# Design review: a nanobody against a DUF5666 domain-containing protein

Target sequence: MKHPGPALILAISALVSSVAQAHDIEGVVDRIDSNARSFVIKSQTIYVDANTKYDDGMTRFEDIKVGDRLEVDVHEKSGRKVAHEIDRDD

Starting nanobody (VHH): QVQLVESGGGLVQAGGSLRLSCAASRSTFGYPVMGWYRQAPGKQRELVADILISGDADYADSVKGRFTIARDNAKNTAYLQMNSLKPEDTAVYYCNAFSPLLEDTDLWGQGTQVTVSS

Predicted structure:
Amino acid sequence: MKHPGPALILAISALVSSVAQAHDIEGVVDRIDSNARSFVIKSQTIYVDANTKYDDGMTRFEDIKVGDRLEVDVHEKSGRKVAHEIDRDD
Amino acid sequence: QVQLVESGGGLVQAGGSLRLSCAASRSTFGYPVMGWYRQAPGKQRELVADILISGDADYADSVKGRFTIARDNAKNTAYLQMNSLKPEDTAVYYCNAFSPLLEDTDLWGQGTQVTVSS
């Protein structure tokens, strides 16, 4: 399961410090990339993973559409934004 | 196993250019995002640029307008064109392949040194 490269690049220490900081990104979805499982709000790319929680009538990534106004609680993985929770910003 | 190998680093004068390459040993299928990170001595590693299979790219503010990321999916290779280099761009540059679905299993290269002299 664990690969030598990722564990060896303990820049995970840097990730620990970024995990201590909560981020909310609000705005309209400008783009969606189904292969990367990502969407863009305010020129910021946000990825979803298996732990991402969906709320306000959404249950999965495919429920997100261009033009949706969302509030996204993100954390960083190696400087990339990953959604912890996605809500509609009504 | 997919291995990432960086090349193209070196010593260059301020204002100069370098082009980094990151060759994957085989298809990076399952890793839809490739990116470049850098780490200077005594600093945290930072994301420099990402590129998706579609060609969509994203950049750190510190390099926008100077660096361009590109990918050649047929060659399983990502490139970082670095123009108008500054001494503060001096770092080890690492190639990365990322999938949001694969927790803690990013692929990393061993890194290539870029040194920008004034």
């Amino acid at each position: 399961m664990k690969h030598p490269g990722p564990a060896l690049i303990l820049a995970i220490s840097a990730l620990v410090s970024s995990v201590a900081q909560a981020h909310d990104i609000e705005g309209v979805v400008d783009r969606i990339d189904s292969n990367a499982r990502s969407f863009v709000i305010k020129s910021q790319t946000i990825y979803v993973d298996a732990n991402t929680k969906y709320d306000d009538g959404m249950t999965r990534f495919e429920d997100i559409k261009v033009g949706d106004r969302l509030e996204v609680d993100v954390h960083e993985k190696s400087g990339r934004k990953v959604a912890h929770e996605i809500d509609r910003d009504d | 196993q997919v291995q990432l190998v960086e090349s193209g680093g070196g010593l260059v004068q301020a204002g100069g250019s370098l082009r980094l390459s990151c060759a994957a040993s085989r298809s990076t299928f399952g890793y839809p995002v490739m990116g470049w990170y850098r780490q200077a001595p005594g600093k945290q590693r930072e994301l420099v640029a990402d590129i998706l299979i579609s060609g969509d790219a994203d950049y750190a503010d510190s390099v926008k307008g100077r660096f361009t990321i590109a990918r050649d999916n047929a060659k399983n290779t990502a490139y970082l064109q670095m123009n108008s280099l500054k001494p503060e761009d001096t770092a080890v540059y690492y190639c990365n392949a990322f999938s949001p679905l694969l927790e803690d299993t990013d692929l990393w290269g061993q890194g290539t040194q870029v040194t920008v002299s004034s």

The target is a DUF5666 domain-containing protein from Burkholderiales, possibly a single domain of it. Residues are numbered sequentially along each chain, not by an antibody scheme. All structures and outcomes here are computed predictions, and none has been confirmed by experiment.

The site spans target strands and their connecting loops. At the start, target R80 forms salt bridges with binder D50 and D106 and hydrogen bonds with binder Y37 and N96. Target Y47 lies against binder V33, F98 and P100. Binder P32, L52, S54, D56 and L101 meet the target stretch from R31 to R37.

Each step edits the template, meaning the best design so far.

## Step 1: G30S+T105D

With G30S+T105D, predicted binding moves downward. Neither G30 in CDR1 nor T105 in CDR3 touches the target consistently, yet the variant cannot be placed on it with confidence. The contacts do not explain the loss, and the starting design remains the template.

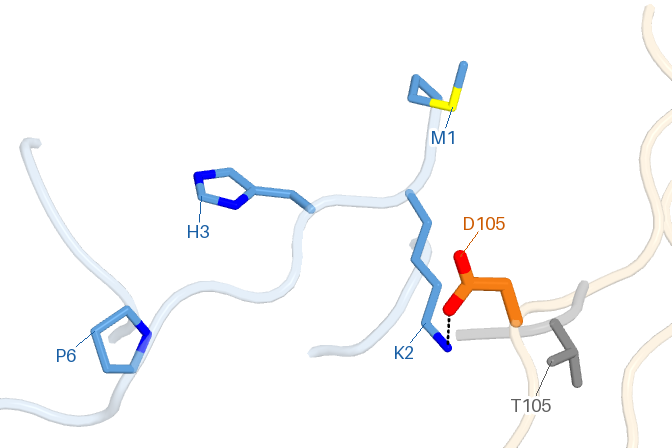
T105D is shown with target M1, K2, H3 and P6, the old side chain in gray, the new one in orange and target residues in blue. Throughout, dashed lines are the polar contacts of just the one model drawn; the text goes by what most predictions agree on, which may be fewer bonds.

## Step 2: I53R

The predicted consequence of I53R is strengthened binding. I53 in CDR2 has no steady partner, whereas the arginine grazes target N35, and neighboring binder L52 gains contact with target Y47. A polar side chain may suit the surroundings of an asparagine better than a hydrophobic one. I53R enters the template.

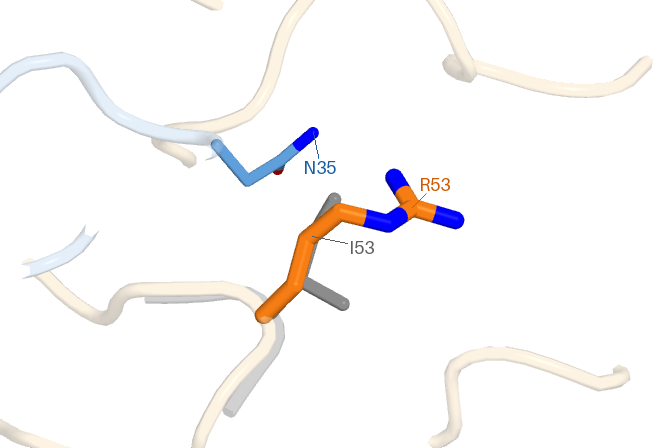
I53R is shown with target N35.

## Step 3: P100E+L101T

In the P100E+L101T variant, the modelled hold on the target is far weaker. In the template's CDR3, P100 rests on target Y47 and L101 on target R37, while the variant has no reliable placement. Losing nonpolar surface or proline's rigidity could be responsible, but the two edits cannot be separated. Both are dropped.

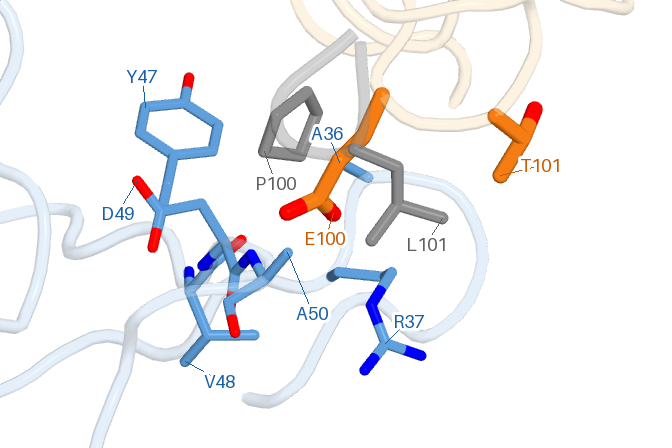
P100E+L101T is overlaid on the template's pose, with target R37, Y47 and D49.

## Step 4: D50I

The D50I change hurts predicted binding badly. D50 in CDR2 lies against target R80 and pairs with its charge, whereas isoleucine only brushes target R80 and Y47. The binder shifts: its V33 and L52 leave target Y47, and its Y37 no longer rests against target R80. New contacts from binder V33 to target A36 and binder P100 to target R37 do not compensate. The salt bridge probably helps set the binder's position, and D50 stays.

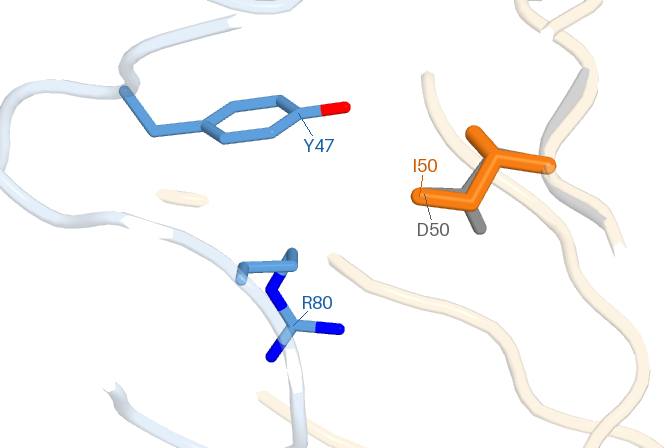
D50I is shown with target Y47 and R80, with the old binder overlaid on the new pose.

## Step 5: R53E+D58E

Compared with the template, the binder carrying R53E+D58E shows a gain in predicted affinity. In CDR2, E53 turns a glancing contact with target N35 into a hydrogen bond. D58 only skims target T45, and the longer E58 extends that light touch to target S43 and Q44. Binder L52 loses its contact with target Y47.

Either edit may supply the gain. Since both charges at position 53 appear in improved designs, polarity and reach may matter there more than the sign of the charge. Both edits are carried forward.

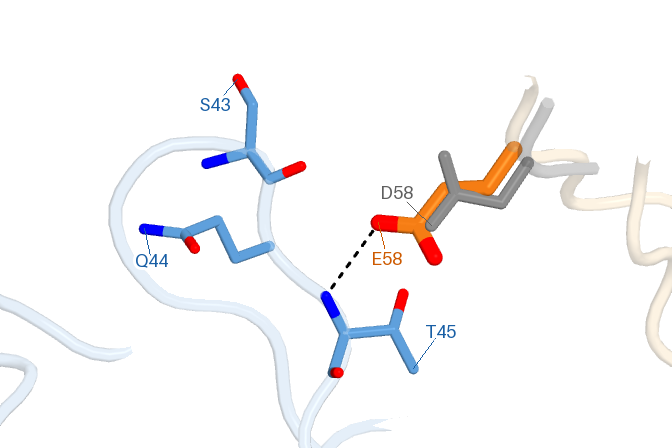
D58E is shown with target S43, Q44 and T45.

## Step 6: V33A+S54D

V33A+S54D sends predicted binding sharply downward. In the template, binder V33 contacts target Y47 and binder S54 hydrogen-bonds to target D33. The variant yields no trustworthy complex. Alanine would cover less of the ring, and aspartate would put one negative charge beside another, so either edit could be costly. Neither is kept.

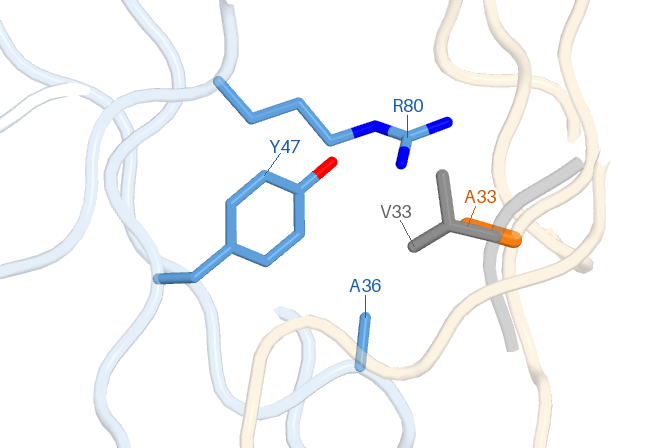
V33A is overlaid on the template's pose, with target A36, Y47 and R80.

## Step 7: F98R+P100Y

The computed consequence of F98R+P100Y is greatly weakened binding. Both original CDR3 residues sit against target Y47, and F98 also meets target R80. With no dependable pose for the variant, the causes are conjecture: arginine may repel target R80, and tyrosine may not fit in proline's place. The template stands.

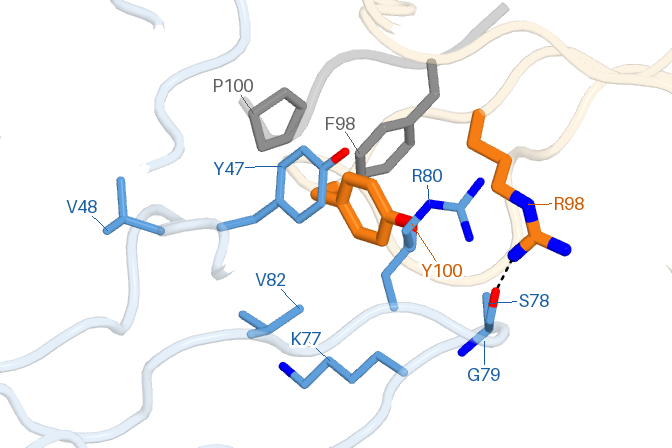
F98R+P100Y is shown with target Y47, K77, R80 and V82.

## Step 8: F98M

In the F98M variant, the binder's predicted hold is much weaker. Methionine replaces the ring that contacts target Y47 and R80, and the placement becomes uncertain. This single edit suggests that hydrophobicity is not enough, and that the position needs a flat aromatic face. F98 is retained.

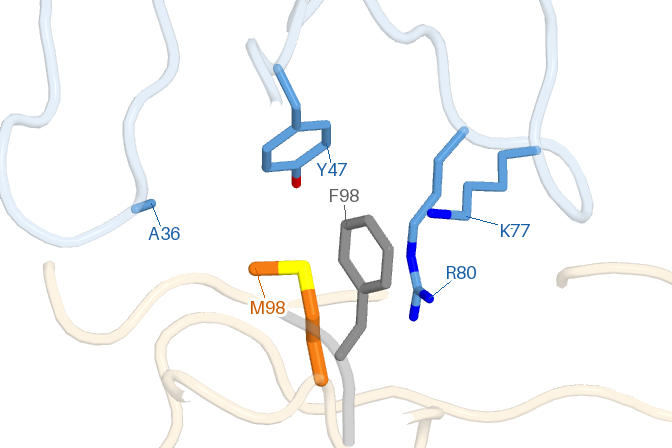
F98M is overlaid on the template's pose, with target Y47, K77 and R80.

## Step 9: F98D

The F98D change severely hurts modelled binding. Aspartate could in principle pair with target R80, but no convincing complex emerges. A complementary charge apparently cannot replace the ring's contact with target Y47 and R80. The edit is discarded.

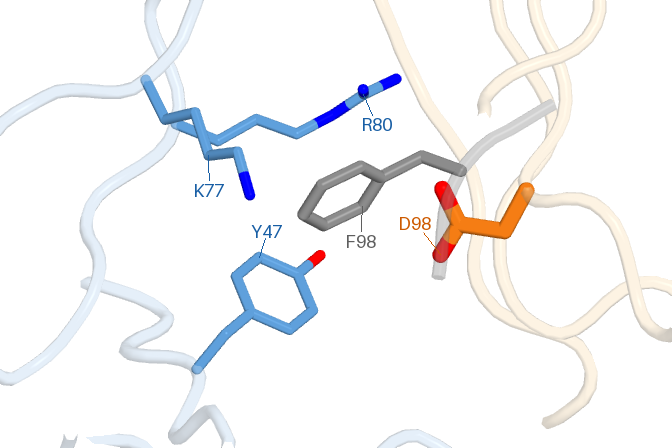
F98D is overlaid on the template's pose, with target Y47, K77 and R80.

## Step 10: P32S+D106Y

Against the template, the binder carrying P32S+D106Y shows a large loss of predicted affinity. The edits remove the CDR1 proline that nestles against target N35 and A36, along with a CDR3 salt bridge to target R80. The variant's position is unresolved, as is each edit's share of the loss. Neither goes forward.

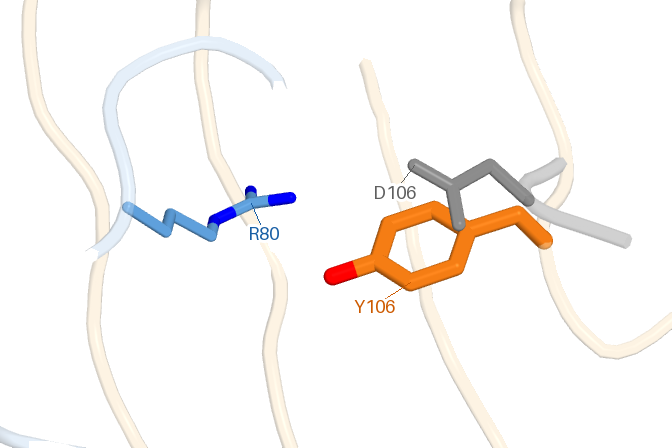
D106Y is overlaid on the template's pose, with target R80.

## Step 11: P32I

With P32I, expected binding falls steeply. Binder P32 fits against target N35 and A36, and its replacement alone leaves no reliable pose. Isoleucine is also nonpolar, so proline's compact ring or its restraint of the CDR1 backbone is probably what counts. P32 stays.

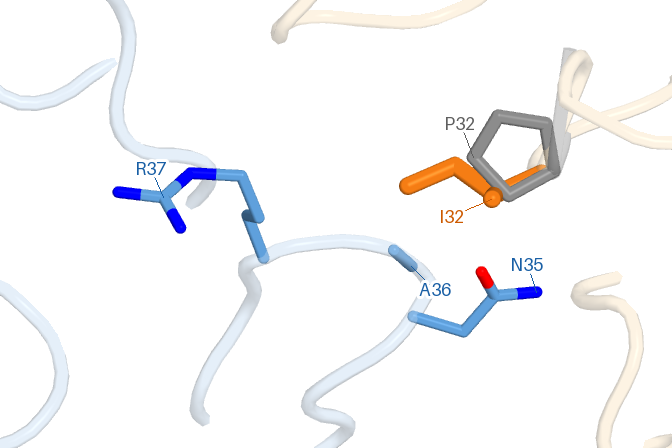
P32I is overlaid on the template's pose, with target N35, A36 and R37.

## Step 12: D56S+N96D

The predicted result of D56S+N96D is weakened binding. In CDR2, S56 keeps only a faint contact with target R31, where D56 forms a salt bridge. In CDR3, D96 converts a hydrogen bond with target R80 into a salt bridge, but binder D106 loses its own bridge to that arginine and binder D50 no longer lies snugly against it.

Binder L47 now reaches target R80, while binder F98 touches target K77 and binder E103 pairs with its charge. These gains fall short, perhaps because the added acid merely displaces another partner of target R80 while serine offers target R31 little. The template is unchanged.

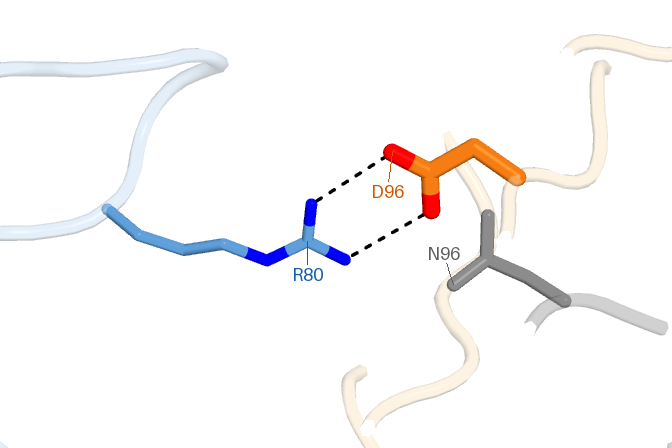
N96D is shown with target R80.

## Step 13: P32Y+D50Y

In the P32Y+D50Y variant, the computed hold on the target is far weaker. Bulky tyrosines replace the proline beside target N35 and A36 and the acid paired with target R80, and no credible placement results. This agrees with the single edits at both positions, and the pair is dropped.

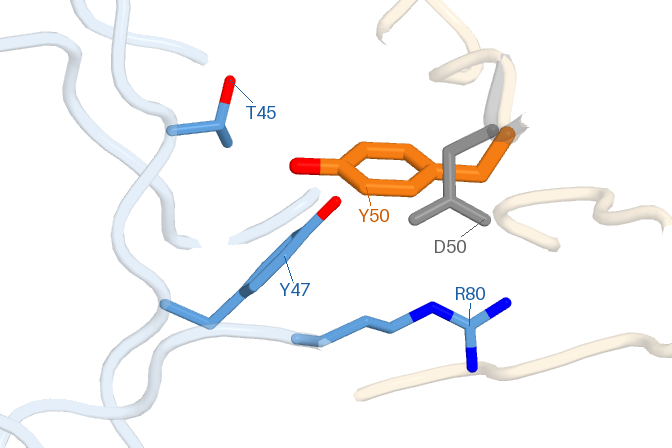
D50Y is overlaid on the template's pose, with target T45, Y47 and R80.

## Step 14: V33T+F98I

The V33T+F98I change is predicted to hurt binding greatly. Both original residues contact target Y47, with F98 also against target R80, and the variant cannot be positioned reliably. Threonine adds a hydroxyl to a nonpolar contact, and isoleucine removes the aromatic ring. Ring loss may be explanation enough, so V33T cannot be judged alone. Neither edit is kept.

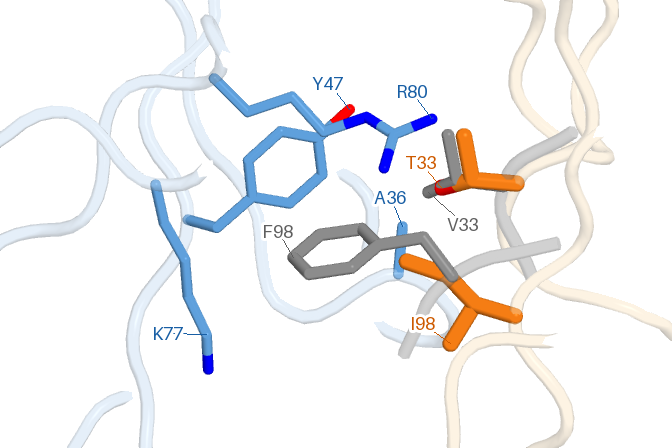
V33T+F98I is overlaid on the template's pose, with target A36, Y47 and R80.

## Step 15: L52Y

Relative to the template, the binder carrying L52Y shows a large loss of modelled affinity. L52 in CDR2 sits against target D33 and A36. Tyrosine instead leans on target Y47 and hydrogen-bonds to it and to target T45. Meanwhile, binder S54 loses its hydrogen bond to target D33, and binder D50 its close fit against target R80. The larger side chain seems to disturb its neighbors by more than its new bonds repay. L52 stays.

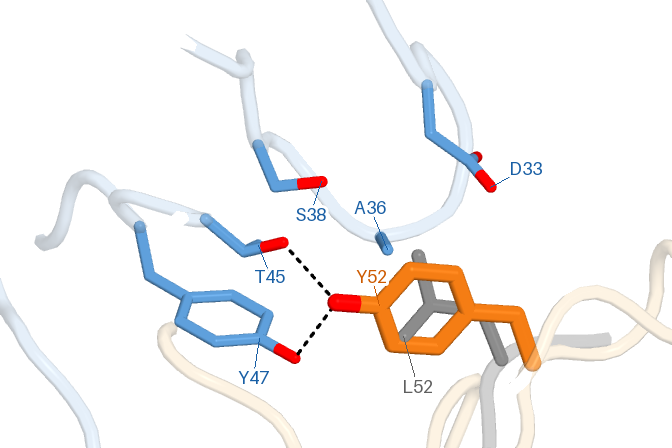
L52Y is shown with target D33, A36, T45 and Y47.

## Step 16: D56F+F98W

With D56F+F98W, predicted binding moves upward. In CDR2, F56 trades the salt bridge with target R31 for packing against target R31 and V40. In CDR3, W98 keeps the contacts with target Y47 and R80 and extends to target V82. Binder L52 regains target Y47, although target R80 loses its salt bridge with binder D106 and its close packing with binder D50.

Each new ring meets an arginine and a valine, and this broader coverage plausibly explains the gain, though neither edit is tested alone. Both enter the template.

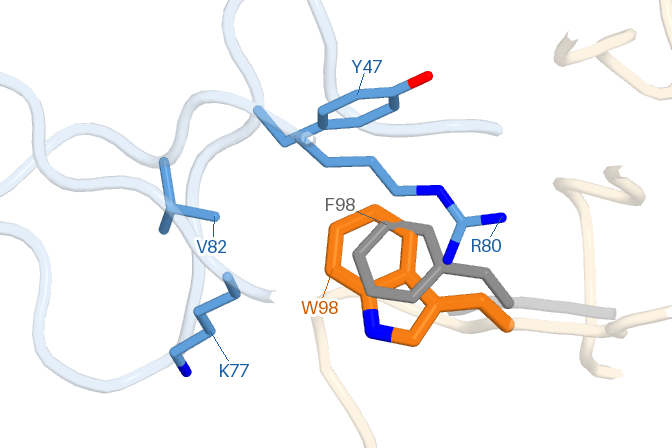
F98W is shown with target Y47, K77, R80 and V82.

## Step 17: S54Q+W98D

The expected consequence of S54Q+W98D is much weaker binding. The edits replace the serine bonded to target D33 and the ring covering target Y47, R80 and V82, leaving the complex ill defined. Aspartate at binder position 98 is damaging by itself in step 9, so this says little about S54Q. Both edits are discarded.

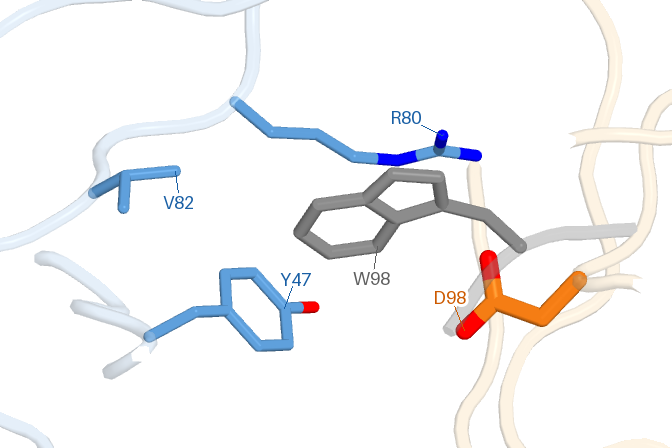
W98D is overlaid on the template's pose, with target Y47, R80 and V82.

## The final design: I53E+D56F+D58E+F98W

The best design overall comes from step 16: QVQLVESGGGLVQAGGSLRLSCAASRSTFGYPVMGWYRQAPGKQRELVADILESGFAEYADSVKGRFTIARDNAKNTAYLQMNSLKPEDTAVYYCNAWSPLLEDTDLWGQGTQVTVSS

It is predicted to bind far better than the starting nanobody, and its interface is modelled with confidence. Binder E58 now hydrogen-bonds to the side chain and backbone of target T45. Binder E103 forms a salt bridge with target K77, though it also sits near the like charge of target D49.

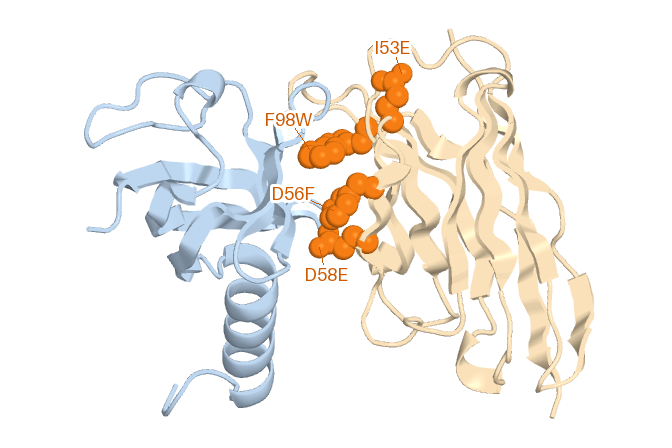
The final complex is shown with the target in pale blue, the binder in pale orange and the side chains of I53E+D56F+D58E+F98W as orange spheres.

## What this target wants from a binder

The predictions favor an interface built around target Y47 and R80. Binder position 98 meets both and calls for an aromatic ring, with tryptophan in the best design. Target R80 is best served by an acid at binder position 50, supported by hydrogen bonds from binder Y37 and N96, while the salt bridge from binder D106 appears dispensable. Compact, nonpolar V33 and P100 on the binder also cover target Y47, although they are only edited in pairs.

Along target D33 to A36, the predictions favor a close fit from binder P32 and L52, with S54 supplying a hydrogen bond. A long polar side chain at binder position 53 suits target N35. On the evidence of paired edits, glutamate at binder position 58 suits target T45, and phenylalanine at 56 suits target R31 and V40.

On the binder, the predictions argue against a nonaromatic residue at 98, removing the acid at 50, replacing the proline at 32, and enlarging L52 to tyrosine, even though that adds hydrogen bonds.